# Side-chain substitutions in a minibinder against a Phytophthora RxLR effector

The starting design is a 63-residue minibinder that lays two helices against a largely helical surface of an RxLR effector protein from Phytophthora parasitica. All structures here are predicted, and every outcome comes from comparing computed interfaces, not from measurement.

Target sequence: MFFKANIDKHCGDSTYKWWNLVGLNKLVPAKKDLTYEEITAVLKNIQSTEEFRVYKHFAADFDEHMINMFGSSYNRPEVFFDKNATPLEKMARAQIWAKTNREDHHVKEFLGLLRPRGQELSKNELAKDPFYQHYLKVMKQKAGG

Starting binder sequence: MKKNPDLTFEEKMHLLILGYDASRLARKVKSKKQKEVAIRVIRKLANEVKGLDDYFDEFIKNA

In silico complex, binder last:
């Protein structure tokens, strides 16, 4: 245990750094303008790799620590995502939130999908966010539906 | 690839936090392959810095 960094040990580093450290950046196309369909296909291919499973553990721990440290912080995606995070890594995060039963409200906070005082966006506004829609899709698949 | 020759104290502390977290995760995972991935992270971090080998060696030993 480090003396000075116990509370902040996940706040100084991003999940995207872990993505790169475990080697997921080398298992995916280098192309930066993947379509969301391409992103979904890549995620399906990598989600069973040992690298992804280790990344999932780090990402889930990161989310829990950030929620516990900051409480409810409306529309602050810059706290939960690296500036350099790719849409592919964001989609992986959305999938992990679903698989770890992250509450819908927290997912909206992570993605910046709440109004300034935490009011809900309309269904039409939410339907436009591909990461939130992916979270919902995976949640539905888990429920057997 | 060359190691980063001189990191600030805070940068070194962040690498140690990452190494500690990777070691903790290596102990936690049930899969031998997942443990190997976590240990590989520790080794990659150790290659980014000079002067912290004792810490990273301990992280690997405790993994």
């Amino acid at each position: 245990m480090f003396f000075k960094a116990n509370i902040d040990k996940h706040c100084g580093d991003s999940t995207y750094k872990w993505w790169n450290l475990v080697g997921l950046n080398k298992l995916v196309p280098a192309k930066k303008d993947l379509t969301y369909e391409e992103i979904t296909a890549v995620l399906k291919n990598i989600q069973s790799t040992e690298e992804f499973r280790v990344y999932k553990h780090f990402a889930a721990d990161f989310d829990e620590h950030m929620i516990n440290m900051f409480g409810s912080s409306y529309n602050r995606p810059e706290v939960f995502f690296d500036k350099n995070a790719t849409p592919l890594e964001k989609m992986a995060r959305a999938q992990i939130w679903a698989k770890t039963n992250r509450e819908d409200h927290h997912v909206k906070e992570f993605l910046g999908l709440l109004r300034p005082r935490g009011q809900e966006l309309s269904k039409n506004e939410l339907a436009k966010d591909p990461f939130y829609q992916h979270y919902l899709k995976v949640m539905k698949q888990k429920a057997g539906g | 690839m060359k190691k980063n020759p001189d990191l600030t104290f805070e940068e070194k502390m962040h690498l140690l936090i990452l190494g500690y977290d990777a070691s903790r995760l290596a102990r936690k995972v049930k899969s031998k392959k997942q443990k190997e991935v976590a240990i590989r992270v520790i080794r990659k971090l150790a290659n980014e810095v000079k002067g912290l080998d004792d810490y990273f060696d301990e992280f690997i030993k405790n993994a």

On the binder's first helix, Leu18 and Ala22 rest against target Trp18, Leu25 meets target His57 and Phe58, and Arg24 and Lys28 form salt bridges with target Asp61. On the second helix, Val37 sits among target Val22, Glu50, Glu51 and Val54, while binder Val41, Lys44 and Leu45 cover target Leu21. Each mutant is made from the running best and compared with it.

## Leu25 to Ile

With Leu25 changed to Ile, the modelled interface improves greatly. Both side chains contact target His57 and Phe58, but the binder settles into a different pose. Isoleucine branches closer to the backbone, so it may fit these rings better while remaining hydrophobic. This mutant becomes the running best.

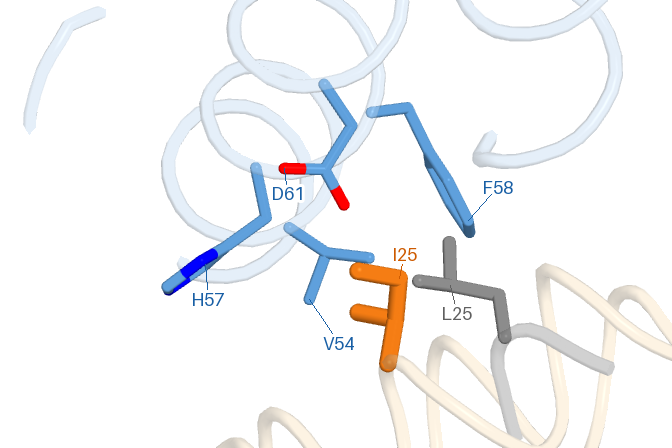
Leu25 to Ile, with the old side chain in gray, the new one in orange, and target Val54, His57, Phe58 and Asp61 in blue. The close-ups each come from a single predicted structure, whose polar contacts are dashed; the text follows the consensus of the predictions, so the two can differ.

## Glu10 to Ile

Changing Glu10 to Ile leaves the modelled interface about the same. Neither side chain keeps a steady hold on the target from this first-helix position, which probably explains why losing the charge matters so little. Glu10 stays.

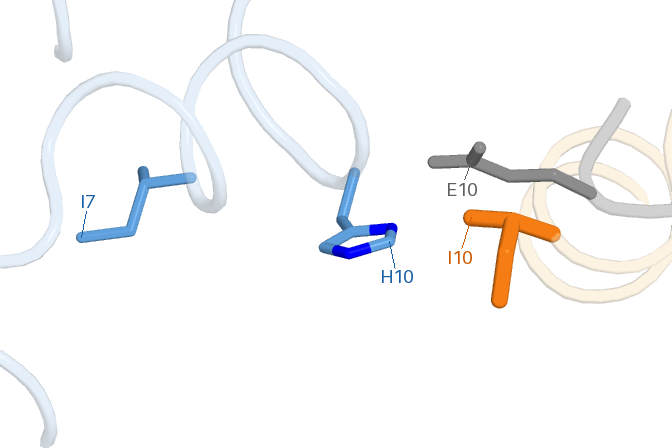
Glu10 to Ile, shown with target Ile7 and His10.

## Val37 to Ile

The modelled interface improves when Val37 becomes Ile. The target neighbours are still Val22, Glu50, Glu51 and Val54, and the extra carbon plausibly fills the space between the valines more completely. Elsewhere, binder Glu10 gains a contact with target His10, and binder Asp21 loses one with target Trp18. Ile37 is carried forward.

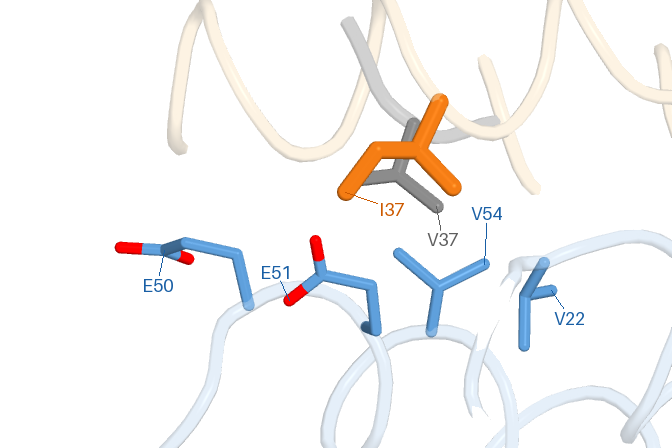
Val37 to Ile among target Val22, Glu50, Glu51 and Val54.

## His14 to Glu

His14 to Glu makes no appreciable difference to the modelled interface. On the first helix, histidine only grazes target Ile7, His10 and Asp13, and glutamate grazes His10 alone. Binder Glu10 also loses its contact with that histidine. Such light contacts seem to contribute little, and His14 is retained.

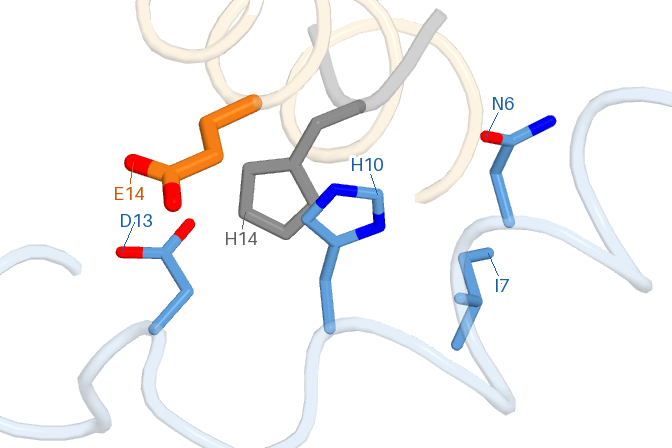
His14 to Glu, with target Asn6, Ile7, His10 and Asp13.

## Leu15 to Glu

When Leu15 becomes Glu, the modelled interface is essentially unchanged. A glancing contact from the first helix to target Lys17 turns into a salt bridge, while binder Glu10 comes away from target His10. An exposed ion pair may barely repay the cost of displacing water from its charges. The substitution is not kept.

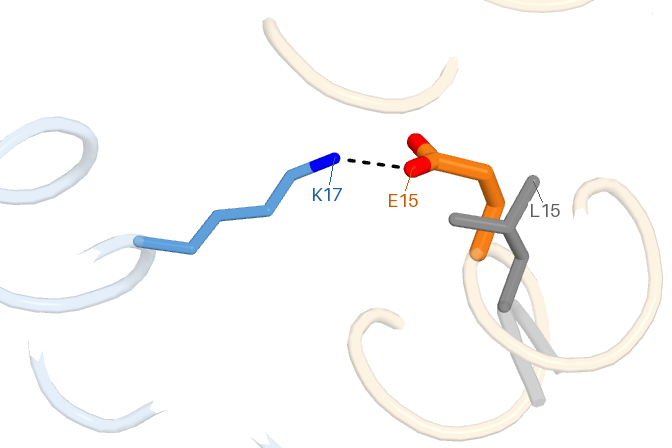
Leu15 to Glu beside target Lys17.

## Ile17 to Trp, Ile37 to Asn and Glu48 to Tyr

This mutant combines Ile17 to Trp, Ile37 to Asn and Glu48 to Tyr, and the modelled interface deteriorates sharply. In the running best, Ile17 touches target Phe3, Asn6 and Ile7, Ile37 lies against target Val22 and Val54, and Glu48 pairs with target Lys17. The mutant cannot be placed reliably, so its contacts are unknown. Added bulk, a polar group between the valines or the missing charge could each be responsible. All three substitutions are dropped.

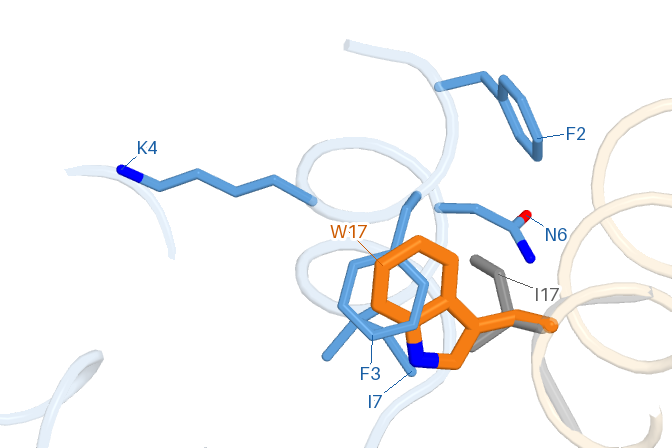
Ile17 to Trp, laid onto the earlier design's pose, with target Phe2, Phe3, Lys4, Asn6 and Ile7.

## Met13 to Leu, Ile17 to Glu and Tyr20 to Ile

Together, Met13 to Leu, Ile17 to Glu and Tyr20 to Ile improve the modelled interface. All lie on the first helix. Position 13 gives up target Phe2, position 17 gives up target Phe3, Asn6 and Ile7, and position 20 has no lasting contact before or after. Binder Glu10 also loses target His10. These losses do not explain the gain, and no single substitution can be credited. All three enter the running best.

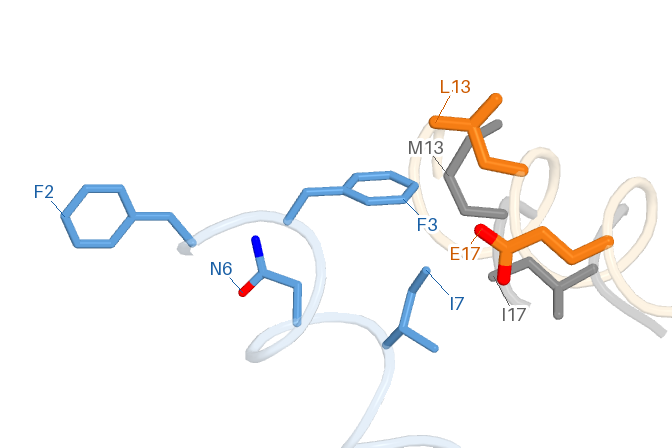
Ile17 to Glu and Met13 to Leu, with target Phe2, Phe3, Asn6 and Ile7.

## Lys44 to Val

The modelled interface deteriorates when Lys44 becomes Val. Lysine both lies against target Leu21 and hydrogen-bonds to its backbone, whereas valine keeps only the packing. The pose shifts, and binder His14 loses target Asp13. A long side chain ending in a hydrogen-bond donor probably helps hold the second helix in place, and Lys44 stays.

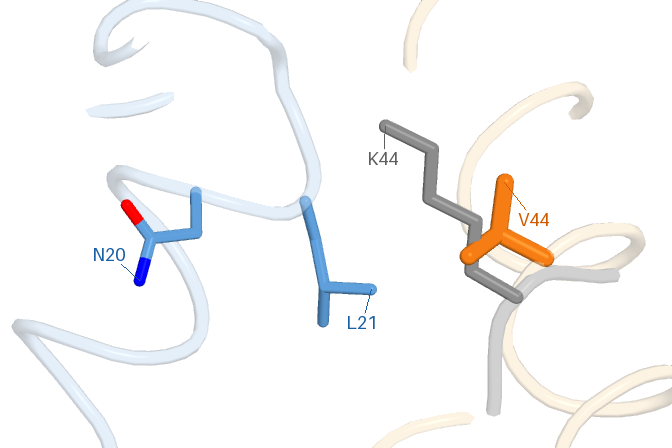
Lys44 to Val next to target Asn20 and Leu21.

## Glu48 to Leu

Changing Glu48 to Leu makes the modelled interface deteriorate severely. Glutamate reaches from the second helix to form a salt bridge with target Lys17, which leucine cannot do, and no dependable pose emerges for the mutant. Because this substitution is made alone, it suggests that the charge pair is an important anchor. Glu48 is retained.

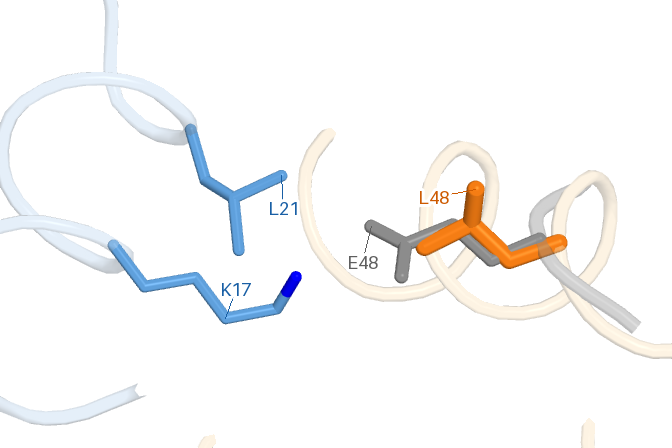
Glu48 to Leu, superimposed on the earlier design's pose, with target Lys17 and Leu21.

## Glu10 to Leu, Lys44 to Ile and Leu45 to Tyr

With Glu10 to Leu, Lys44 to Ile and Leu45 to Tyr, the modelled interface deteriorates greatly. Position 10 loses a faint contact with target Asn6. Ile44 and Tyr45 still touch target Leu21, and the tyrosine adds a hydrogen bond to target Asp13, but the lysine's bond to the target backbone is gone.

The binder also shifts: its Leu18 leaves target Lys17 and Trp18 for Asp13, its His14 moves from target Asp13 to Cys11, and its Ala22 picks up target Trp18. The lost backbone bond echoes Lys44 to Val, though the other substitutions may share responsibility. None is kept.

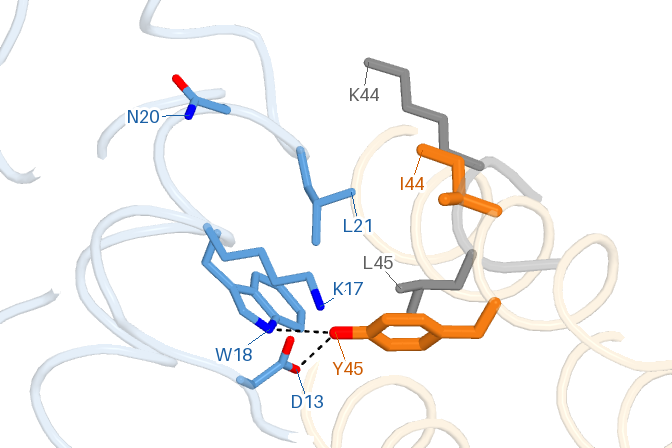
Leu45 to Tyr and Lys44 to Ile, with target Asp13, Lys17, Trp18, Asn20 and Leu21.

## Gln34 to Glu

The modelled interface holds level when Gln34 becomes Glu. This second-helix position still lies against target Glu50 and Val54, but trades a hydrogen bond to Glu50 for a salt bridge with target Arg53. The two interactions may be of similar worth, especially with like charges now close together. Gln34 stays.

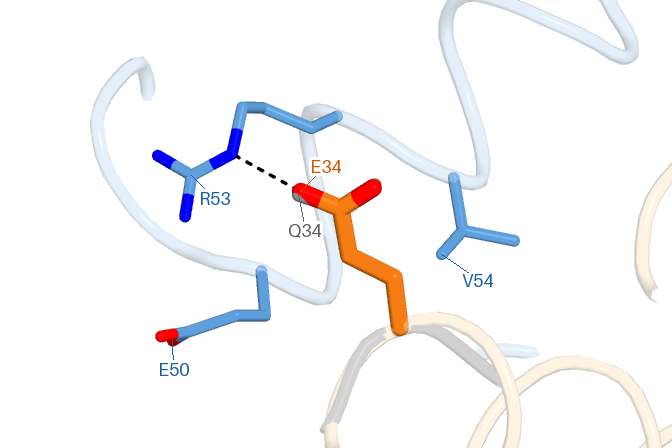
Gln34 to Glu, with target Glu50, Arg53 and Val54.

## Ile25 to Thr, Gln34 to Met and Ile37 to Glu

Ile25 to Thr, Gln34 to Met and Ile37 to Glu come together here, and the modelled interface deteriorates drastically. There is no trustworthy pose from which to read new contacts. Threonine offers less nonpolar surface to target His57 and Phe58, methionine cannot replace the hydrogen bond to target Glu50, and glutamate would bring negative charge beside target Glu50 and Glu51. These possible causes cannot be separated, and the mutant is set aside.

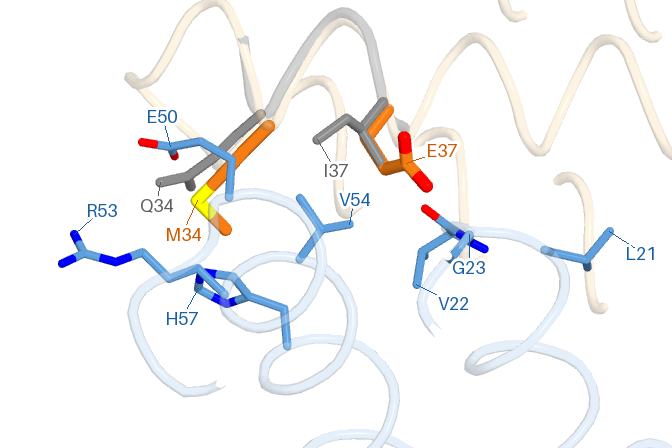
Ile37 to Glu and Gln34 to Met, laid onto the earlier design's pose, with target residues including Val22, Glu50, Arg53 and Val54.

## Glu11 to Gln

Glu11 to Gln leaves the modelled interface much as it is. Neither the acid nor the amide engages the target consistently from this first-helix position, so its charge appears unimportant. The running best keeps Glu11.

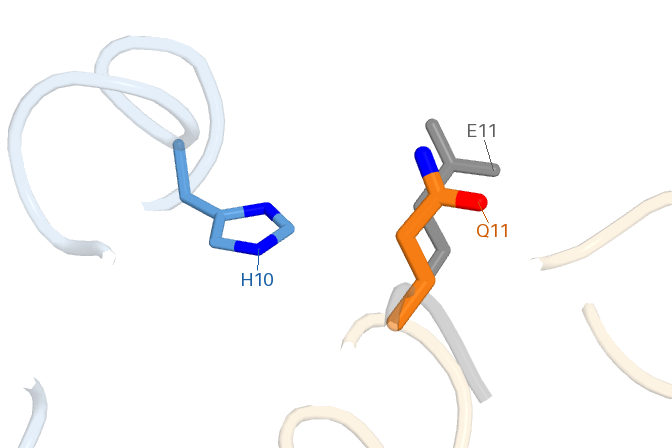
Glu11 to Gln, shown with target His10.

## Arg24 to Asn

Changing Arg24 to Asn has little effect on the modelled interface. The shorter, neutral side chain loses the salt bridge with target Asp61, and binder His14 loses target Asp13. Binder Lys28 also pairs with Asp61 in the running best, which may make the arginine dispensable. The substitution is not carried forward.

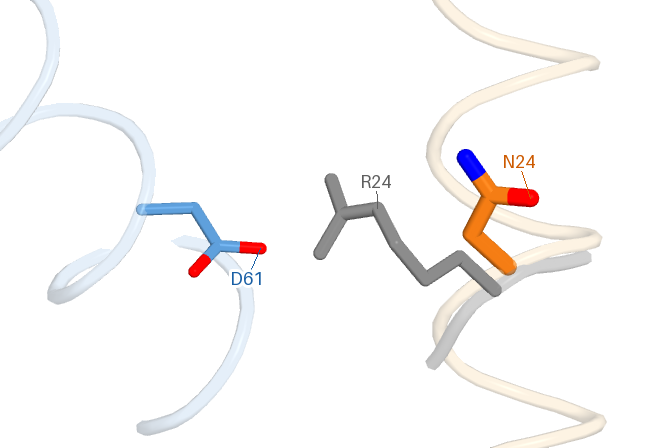
Arg24 to Asn, shown with target Asp61.

## Leu13 to Glu

The modelled interface stays about the same with Leu13 changed to Glu. Neither residue makes a persistent contact with the target, consistent with a position that accepts either a hydrophobic or a charged side chain. Leu13 remains.

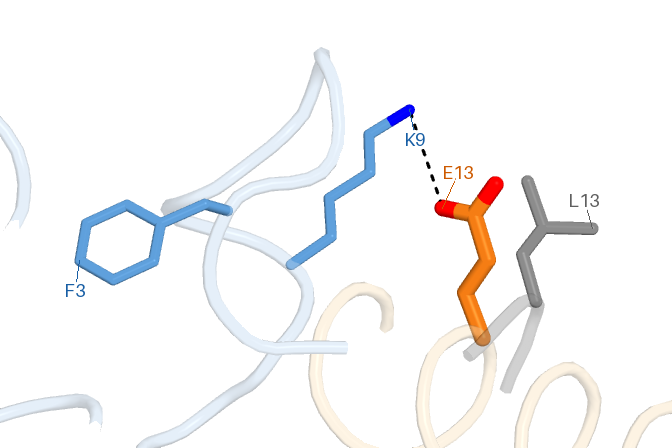
Leu13 to Glu, with target Phe3 and Lys9.

## Glu10 to Ser, Ala22 to Phe and Ile37 to Lys

Combining Glu10 to Ser, Ala22 to Phe and Ile37 to Lys makes the modelled interface deteriorate steeply, leaving the binder's placement uncertain. In the running best, Glu10 only brushes target Asn6, whereas Ala22 sits against target Phe58 and Ile37 against target Val22 and Val54. Phenylalanine may be too large for the alanine's space, and lysine may suit the valines poorly despite the nearby acids. Neither effect is isolated, and the running best stands.

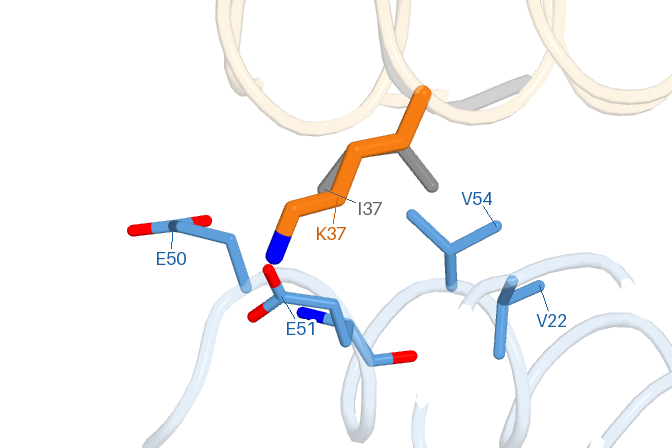
Ile37 to Lys, superimposed on the earlier design's pose, with target Val22, Glu50, Glu51 and Val54.

## Ile25 to Lys

When Ile25 becomes Lys, the modelled interface deteriorates greatly. Isoleucine lies against target His57 and Phe58, while the lysine mutant finds no reliable pose. A flexible, charged side chain is probably a poor replacement for compact hydrophobic packing on these rings. Ile25 is kept.

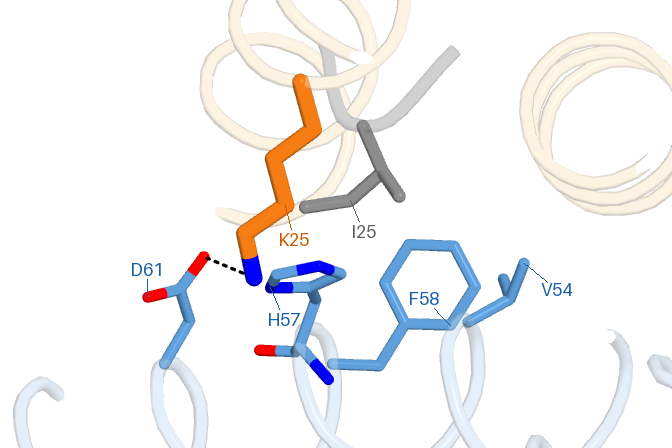
Ile25 to Lys, laid onto the earlier design's pose, with target Val54, His57, Phe58 and Asp61.

## The resulting design

The best design overall carries Leu25 to Ile, Val37 to Ile, Met13 to Leu, Ile17 to Glu and Tyr20 to Ile. Its modelled interface improves greatly on that of the starting design and is predicted with confidence.

Final binder sequence: MKKNPDLTFEEKLHLLELGIDASRIARKVKSKKQKEIAIRVIRKLANEVKGLDDYFDEFIKNA

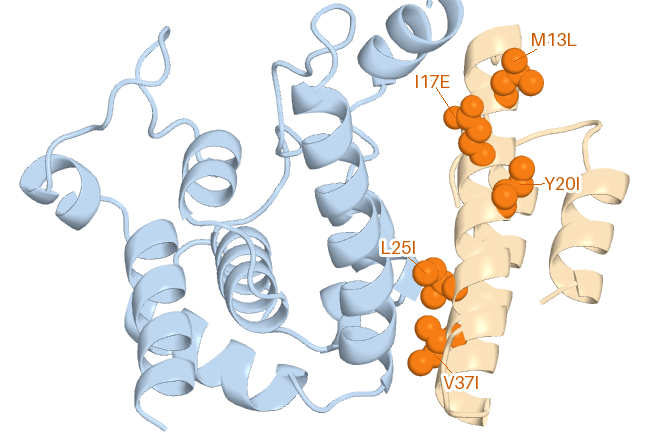
The whole final complex, with the target in pale blue, the binder in pale orange and the side chains that differ from the start as orange spheres.

## What this target wants from a binder

The predictions favor branched hydrophobic side chains at two binder positions: 25, against target His57 and Phe58, and 37, against target Val22 and Val54. Isoleucine does best among the residues tried at both. Binder Leu18, Ala22, Val41 and Leu45 extend this nonpolar face across target Trp18, Leu21 and Phe58, although none is tested alone.

Among polar contacts, the predictions favor an acid at binder position 48 to pair with target Lys17, and a long donor such as lysine at 44 to reach the backbone of target Leu21. Other salt bridges appear to matter less, since adding one from binder position 15 or 34, or removing the one from 24, changes little. Binder positions 10, 11, 13 and 14 also tolerate the single substitutions tried.

The changes to avoid, by these predictions, are lysine at binder position 25 and hydrophobic replacements for Lys44 or Glu48. Threonine at 25, polar or charged residues at 37 and a large ring at 22 also look unfavorable, but that evidence comes only from mutants with several substitutions.